User: The target is a J domain-containing protein from Mesangiospermae.

Target sequence: MEGSVARELLGFPPDSRPSPSQVKAAYKRKAWESHPDRFPAHEKVSAESKFKSISEAYSLLQAGQFLAFIYFETASR

Starting nanobody, numbered sequentially along its chain: QLQLVESGGGLVQAGGSMRLSCAASRNIDDSPMGWHRQAPGKQRELVAKIFAGGTDTADSVKGRFTISRDNTKNTVYLQMNSLKVEDTAVYYCAAFDLDSDSIYWGQGTQVTVSS

The two are predicted to dock like this:
Amino acid sequence: MEGSVARELLGFPPDSRPSPSQVKAAYKRKAWESHPDRFPAHEKVSAESKFKSISEAYSLLQAGQFLAFIYFETASR
Amino acid sequence: QLQLVESGGGLVQAGGSMRLSCAASRNIDDSPMGWHRQAPGKQRELVAKIFAGGTDTADSVKGRFTISRDNTKNTVYLQMNSLKVEDTAVYYCAAFDLDSDSIYWGQGTQVTVSS
Repeated sequence: MEGSVARELLGFPPDSRPSPSQVKAAYKRKAWESHPDRFPAHEKVSAESKFKSISEAYSLLQAGQFLAFIYFETASR
Repeated sequence: QLQLVESGGGLVQAGGSMRLSCAASRNIDDSPMGWHRQAPGKQRELVAKIFAGGTDTADSVKGRFTISRDNTKNTVYLQMNSLKVEDTAVYYCAAFDLDSDSIYWGQGTQVTVSS
């Protein structure tokens, strides 16, 4: 999954640079909206697929923000 | 584990008002919380939700029900005005918990609207 797609899935412009706190808040909302536990049986497969995509997008954006932080910490030594 | 405890349900006449409360066992900050209801013979439906940056309510209750949150008490409220007989249901509180990636549900509270 590309970063632009992950940003769109969480409701951000694909070329934006949301903060860690913005990404976390967006994930919480999107996870609620797509969580299979809130849907009846005939909708759970679709909800689970969406929830999985939202979770992957969150993990990708978190990983990118963490790697950028580590790079700058190491570079400033 | 996150625990949710609903209160405030009961019997009310049509046109009346009632406020439901849902207390969380710990602080979950701005995590999404909401109210669902289930009438006899129907599926559970979302009534209102609150999240970082706003609220939303189902069309069937828009203008009559208001959700709010007091984070100092870890409590979310549902203010129900202009109640109708079709609002009769068991009302369930739900919350998303980031630590577990899970939805937690309360035990439910009965709301009965009589004509």

All structures and binding outcomes here are computed, with no experiment behind them.

What does I to T at position 103 of the nanobody do?

Reply: Predicted binding is sharply reduced. I103, in CDR3, rests against target W32, H35, D37 and R38, and with threonine no reliable bound arrangement emerges. The smaller, more polar side chain probably covers that patch poorly.

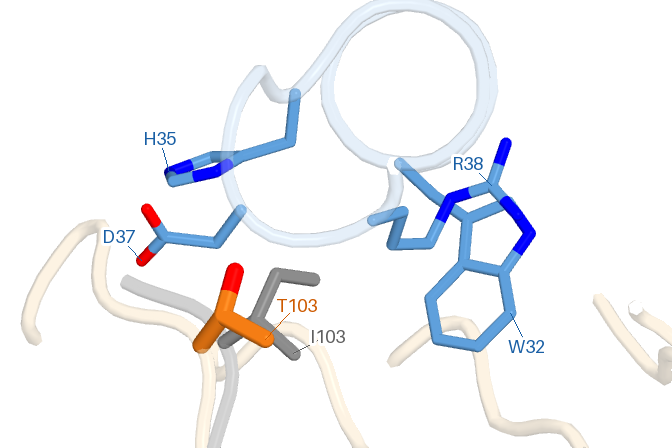
I to T at position 103, overlaid on the earlier pose, with the old side chain gray, the new one orange and target W32, H35, D37 and R38 blue. Only one of the repeated predictions is pictured each time, with dashes for its possible hydrogen bonds; only those that persist from model to model count as bonds in the text.

User: What about P to W at position 32 with K to Q at position 49?

Reply: This mutant comes out far behind the start in the prediction. Binder P32, in CDR1, touches target K28 and W32, while K49, in CDR2, lies against W32 and forms a salt bridge with target E33. The mutant cannot be placed with confidence. Added bulk or lost charge could be responsible.

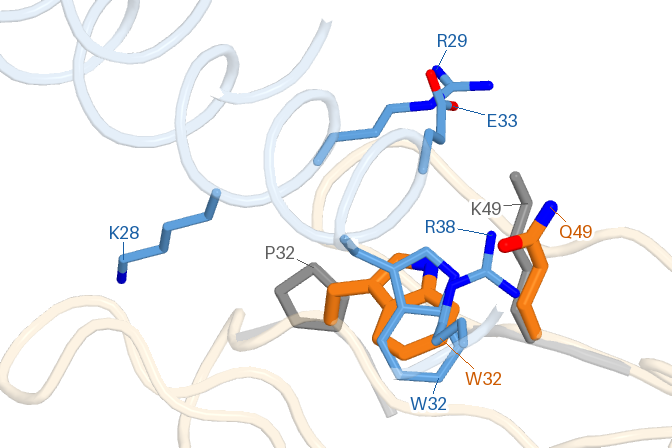
P to W at position 32 and K to Q at position 49, overlaid on the earlier pose near target K28, W32 and E33.

User: And S to P at position 102?

Reply: It is predicted to weaken binding greatly. S102, in CDR3, only grazes target H35, yet the mutant has no dependable pose. Proline may distort the loop between binder D101 and I103, which both engage the target.

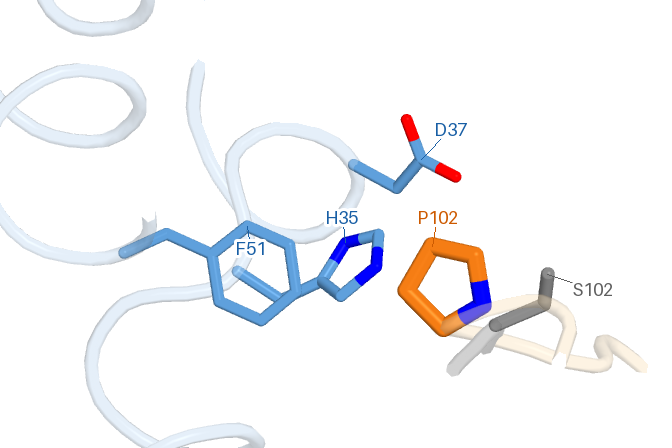
S to P at position 102, overlaid on the earlier pose near target H35, D37 and F51.

User: How does G to Y at position 34 fare?

Reply: Predicted affinity is much lower. G34, in CDR1, lies just within reach of target W32, and with tyrosine the docking becomes uncertain. Lacking a side chain, glycine probably leaves room for the target's tryptophan.

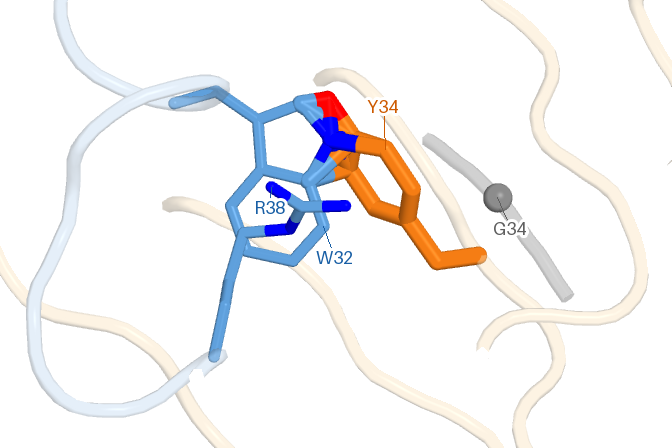
G to Y at position 34, with target W32 and R38.

User: What happens with S to T at position 102?

Reply: This is expected to be a far weaker binder than the start. No convincing complex forms, which serine's faint contact with target H35 doesn't explain. Like proline, branched threonine restricts the backbone, so loop shape may matter.

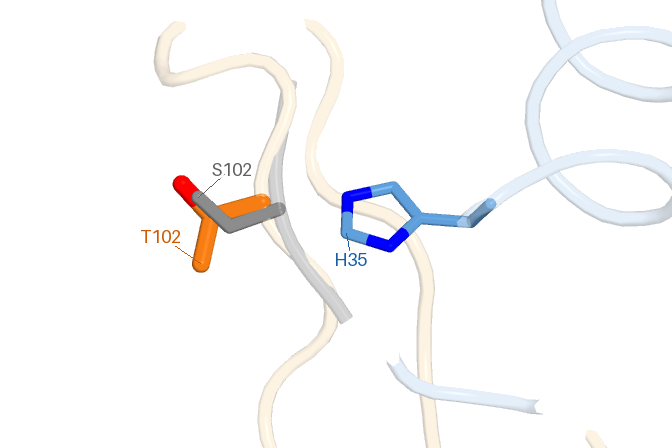
S to T at position 102, with target H35.

User: And I to H at position 103?

Reply: Predicted binding is greatly reduced. Isoleucine's contacts with target W32, H35, D37 and R38 give way to an uncertain pose. A flat, polar ring seems a poor substitute for an aliphatic side chain here.

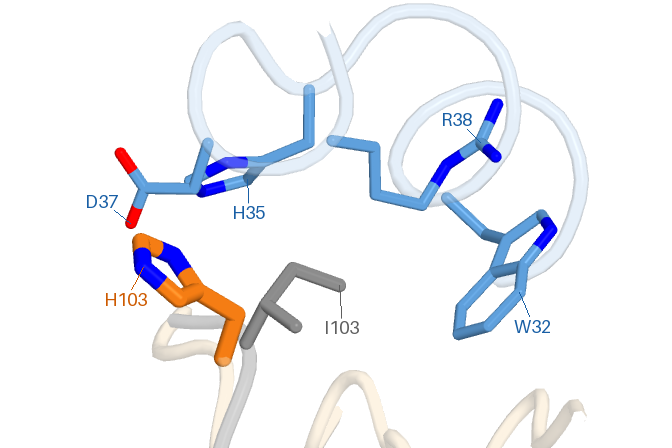
I to H at position 103, overlaid on the earlier pose near target W32, H35, D37 and R38.

User: What about P to V at position 32 with L to A at position 98?

Reply: Predicted binding is improved, and this mutant becomes the running best. Valine keeps proline's contacts with target K28 and W32 and adds R29. In CDR3, leucine's contacts with target K24, Y27 and K28 shrink to K28 alone with alanine.

Elsewhere, binder H36 gains packing against target R38, D30 loses its salt bridge to target K28, and D101 stops leaning on target Y27. Valine may suit the hydrocarbon stems of the target's lysine and arginine, but neither mutation can be credited alone.

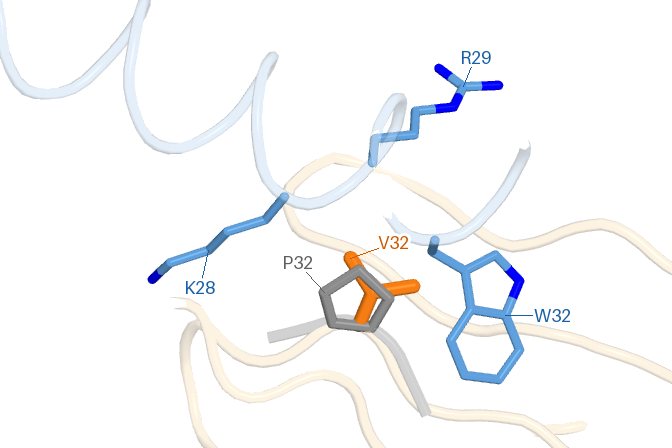
P to V at position 32, with target K28, R29 and W32.

User: What does G to S at position 54 do on that background?

Reply: It comes out ahead in the prediction and is carried forward. Neither residue at this CDR2 position holds a lasting contact with the target, so the effect looks indirect. Binder F51 now also reaches target A25 and K28, and binder K49 no longer sits near the similarly charged target R29. Serine may steady the loop in a better-fitting shape.

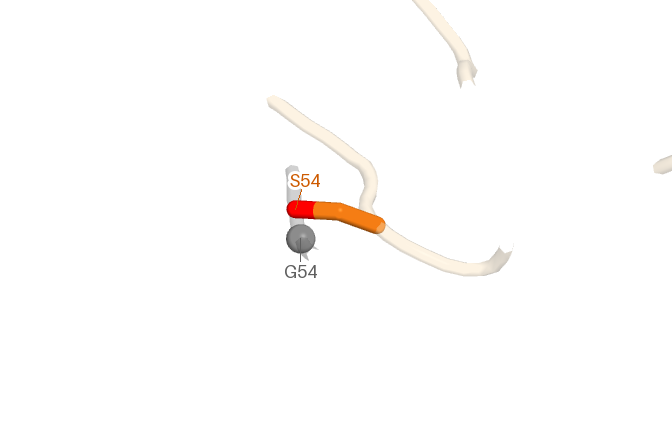
G to S at position 54, with no target residue near enough to draw.

User: And S to T at position 100 with S to R at position 102?

Reply: Predicted affinity is higher, so both join the running best. Before and after, CDR3 position 100 has no persistent target contact and position 102 only brushes target H35, leaving the gain unexplained. Position 102 evidently accepts a long side chain, at least in this combination.

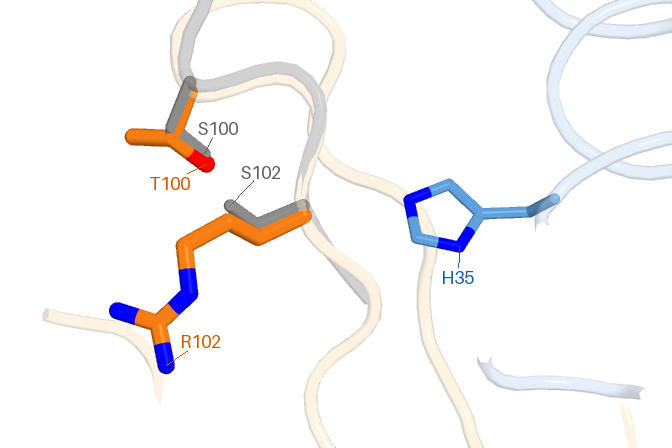
S to T at position 100 and S to R at position 102, with target H35.

User: How about F to M at position 51 of the binder?

Reply: It falls far behind the running best in the prediction. This CDR2 phenylalanine spans target A25, K28 and R29, and methionine yields no trustworthy pose. A broad, rigid ring probably covers that helix surface better than a flexible chain.

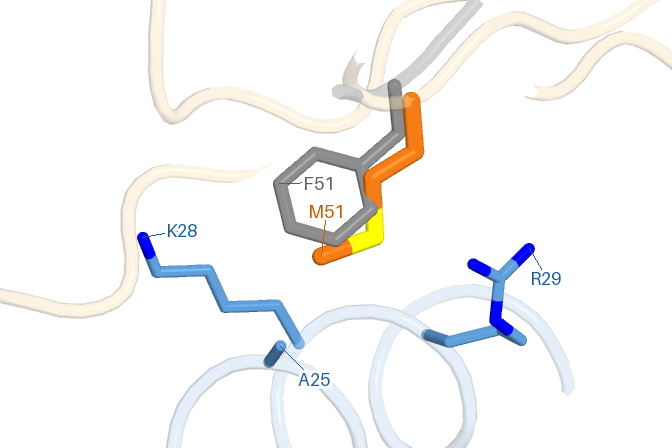
F to M at position 51, with target A25, K28 and R29.

User: What about G to A at position 34 with D to E at position 101?

Reply: The pair is predicted to weaken binding substantially. In CDR3, E101 keeps aspartate's hydrogen bond to target Y27, backbone hydrogen bond to H35 and contact with the target's own F51, and adds a hydrogen bond to target S55. Binder A34 and F96 gain packing against target W32.

However, binder H36, A94 and F96 lose their contacts with target R38, W32 and K28, respectively. The added methyl may shift the tryptophan, or the longer glutamate may move the loop. New contacts need not mean a better fit.

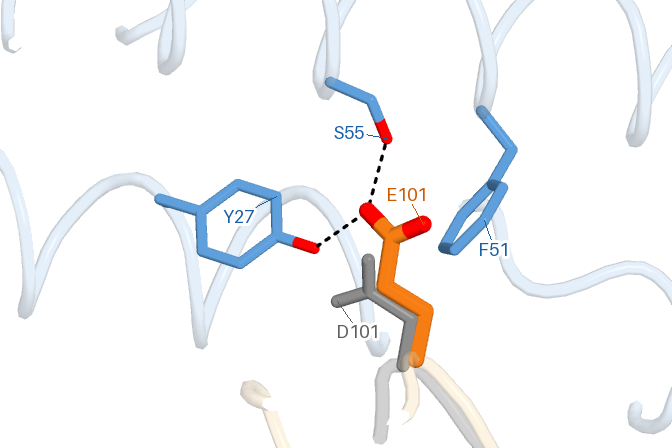
D to E at position 101, with target Y27, F51 and S55.

User: And G to V at position 34 with I to W at position 103?

Reply: Predicted affinity is far lower. G34 and I103 both border target W32, with I103 also meeting H35 and R38, and the mutant finds no reliable placement. Enlarging both plausibly crowds this patch, though their effects can't be separated.

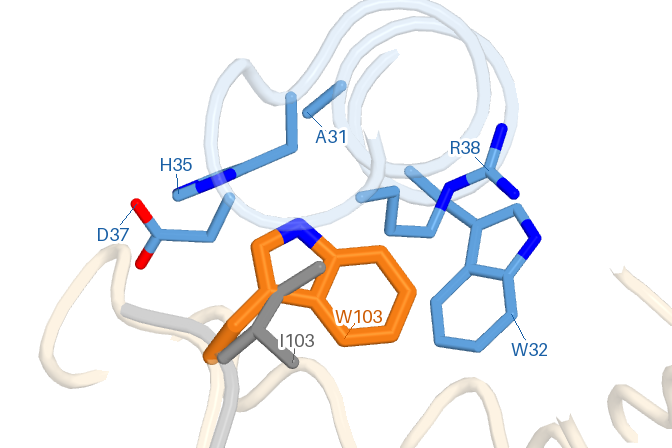
I to W at position 103, overlaid on the earlier pose near target W32, H35 and R38.

User: What does D to G at position 99 do?

Reply: The mutant is expected to be a much weaker binder. D99, in CDR3, has a marginal contact with target K24 that glycine lacks, and binder D101 loses touch with target F51. These small changes hardly explain the drop, but glycine may loosen the loop, and it removes a negative charge near a lysine.

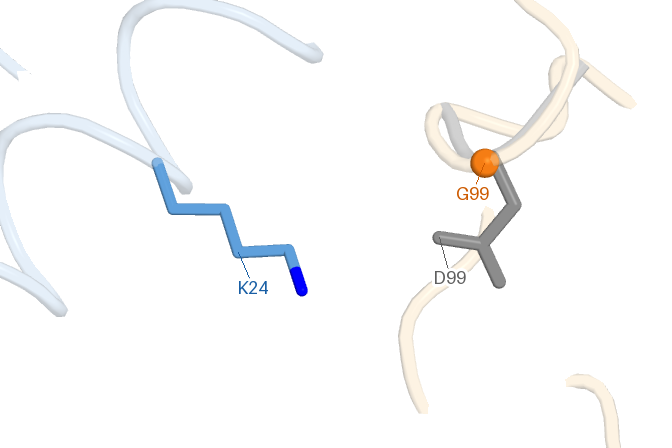
D to G at position 99, with target K24.

User: How about F to S at position 96 with D to Q at position 101?

Reply: Predicted binding is severely reduced. In CDR3, F96 lies across target Y27, K28, A31 and H35, while D101 hydrogen-bonds to Y27 and H35. The mutant's pose is unresolved. Serine is unlikely to replace the ring's broad surface, and glutamine changes both reach and charge, so either could contribute.

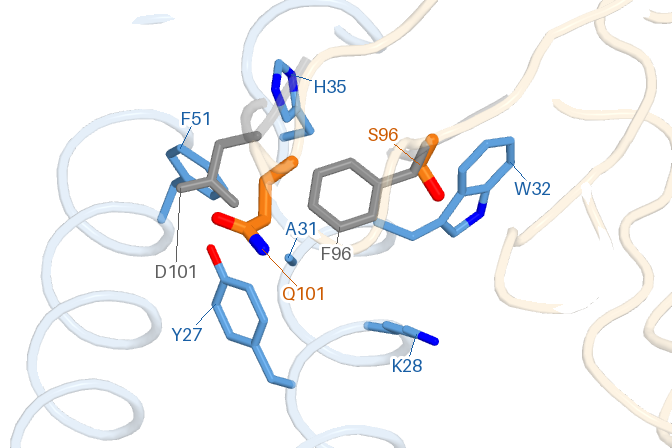
F to S at position 96 and D to Q at position 101, overlaid on the earlier pose near target Y27, K28, A31 and H35.

User: And D to E at position 101 with I to L at position 103?

Reply: This mutant comes out behind in the prediction. E101 retains the hydrogen bonds to target Y27 and H35 but loses contact with target F51. Leucine keeps isoleucine's contacts with target W32, H35 and R38 and adds D37. Both mutations preserve the chemistry, suggesting that exact shape matters at one or both positions.

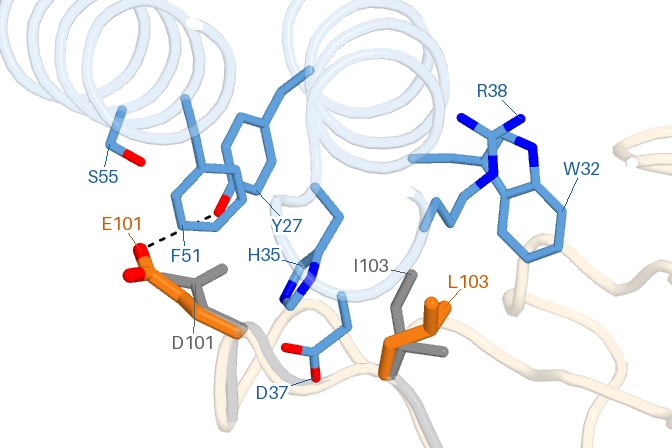
D to E at position 101 and I to L at position 103, with target Y27, W32, H35, D37, R38 and F51.

User: What about A to G at position 52 with T to Y at position 57?

Reply: Predicted binding is essentially unchanged, and the running best stays as it is. A52 skims target R29, whereas G52 and both residues at position 57 make no stable target contact. These CDR2 positions appear peripheral.

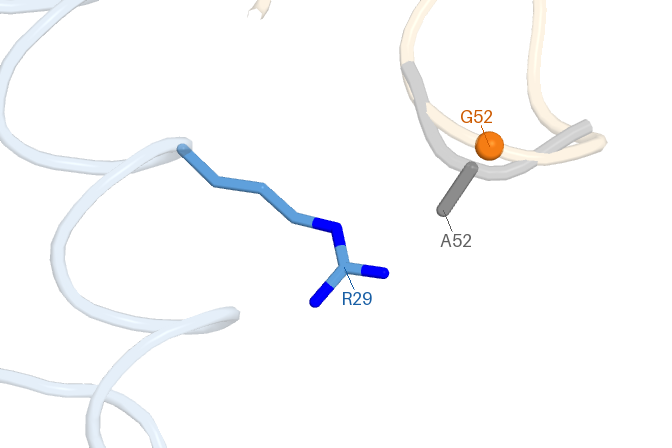
A to G at position 52, with target R29.

User: Which design is best overall, and what does this target want from a binder?

Reply: The best design is: QLQLVESGGGLVQAGGSMRLSCAASRNIDDSVMGWHRQAPGKQRELVAKIFAGSTDTADSVKGRFTISRDNTKNTVYLQMNSLKVEDTAVYYCAAFDADTDRIYWGQGTQVTVSS

It carries P to V at position 32, G to S at position 54, L to A at position 98, S to T at position 100 and S to R at position 102. It comes out far ahead of the start in the prediction, with a confidently modelled interface.

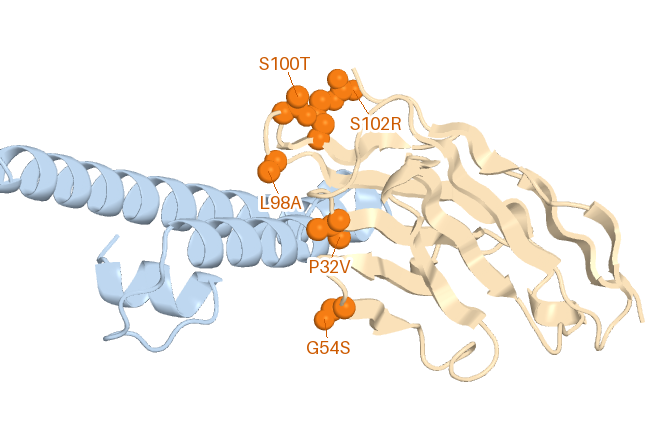
The whole final complex, with the target pale blue, the binder pale orange and side chains that differ from the start as orange spheres.

The predictions favor close packing around target W32, supplied by binder V32, H36, K49, A94 and an aliphatic I103, with G34 apparently leaving room. They favor aromatic rings at binder positions 51 and 96, along the helix bearing target K28, and a short acidic D101 that hydrogen-bonds to target Y27 and H35. From the framework, H36 and W105 meet target R38, Q43 touches target P40, and R44 hydrogen-bonds to the backbone of target D37.

They argue against bulk at binder position 34, polar replacements at 103, methionine at 51, glycine at 99, and proline or threonine at 102. Replacing F96 or D101 also looks unfavorable, though that evidence comes only from paired mutations. The predicted gains come from keeping the central aromatic rings, D101 and I103 while adjusting the loops around them.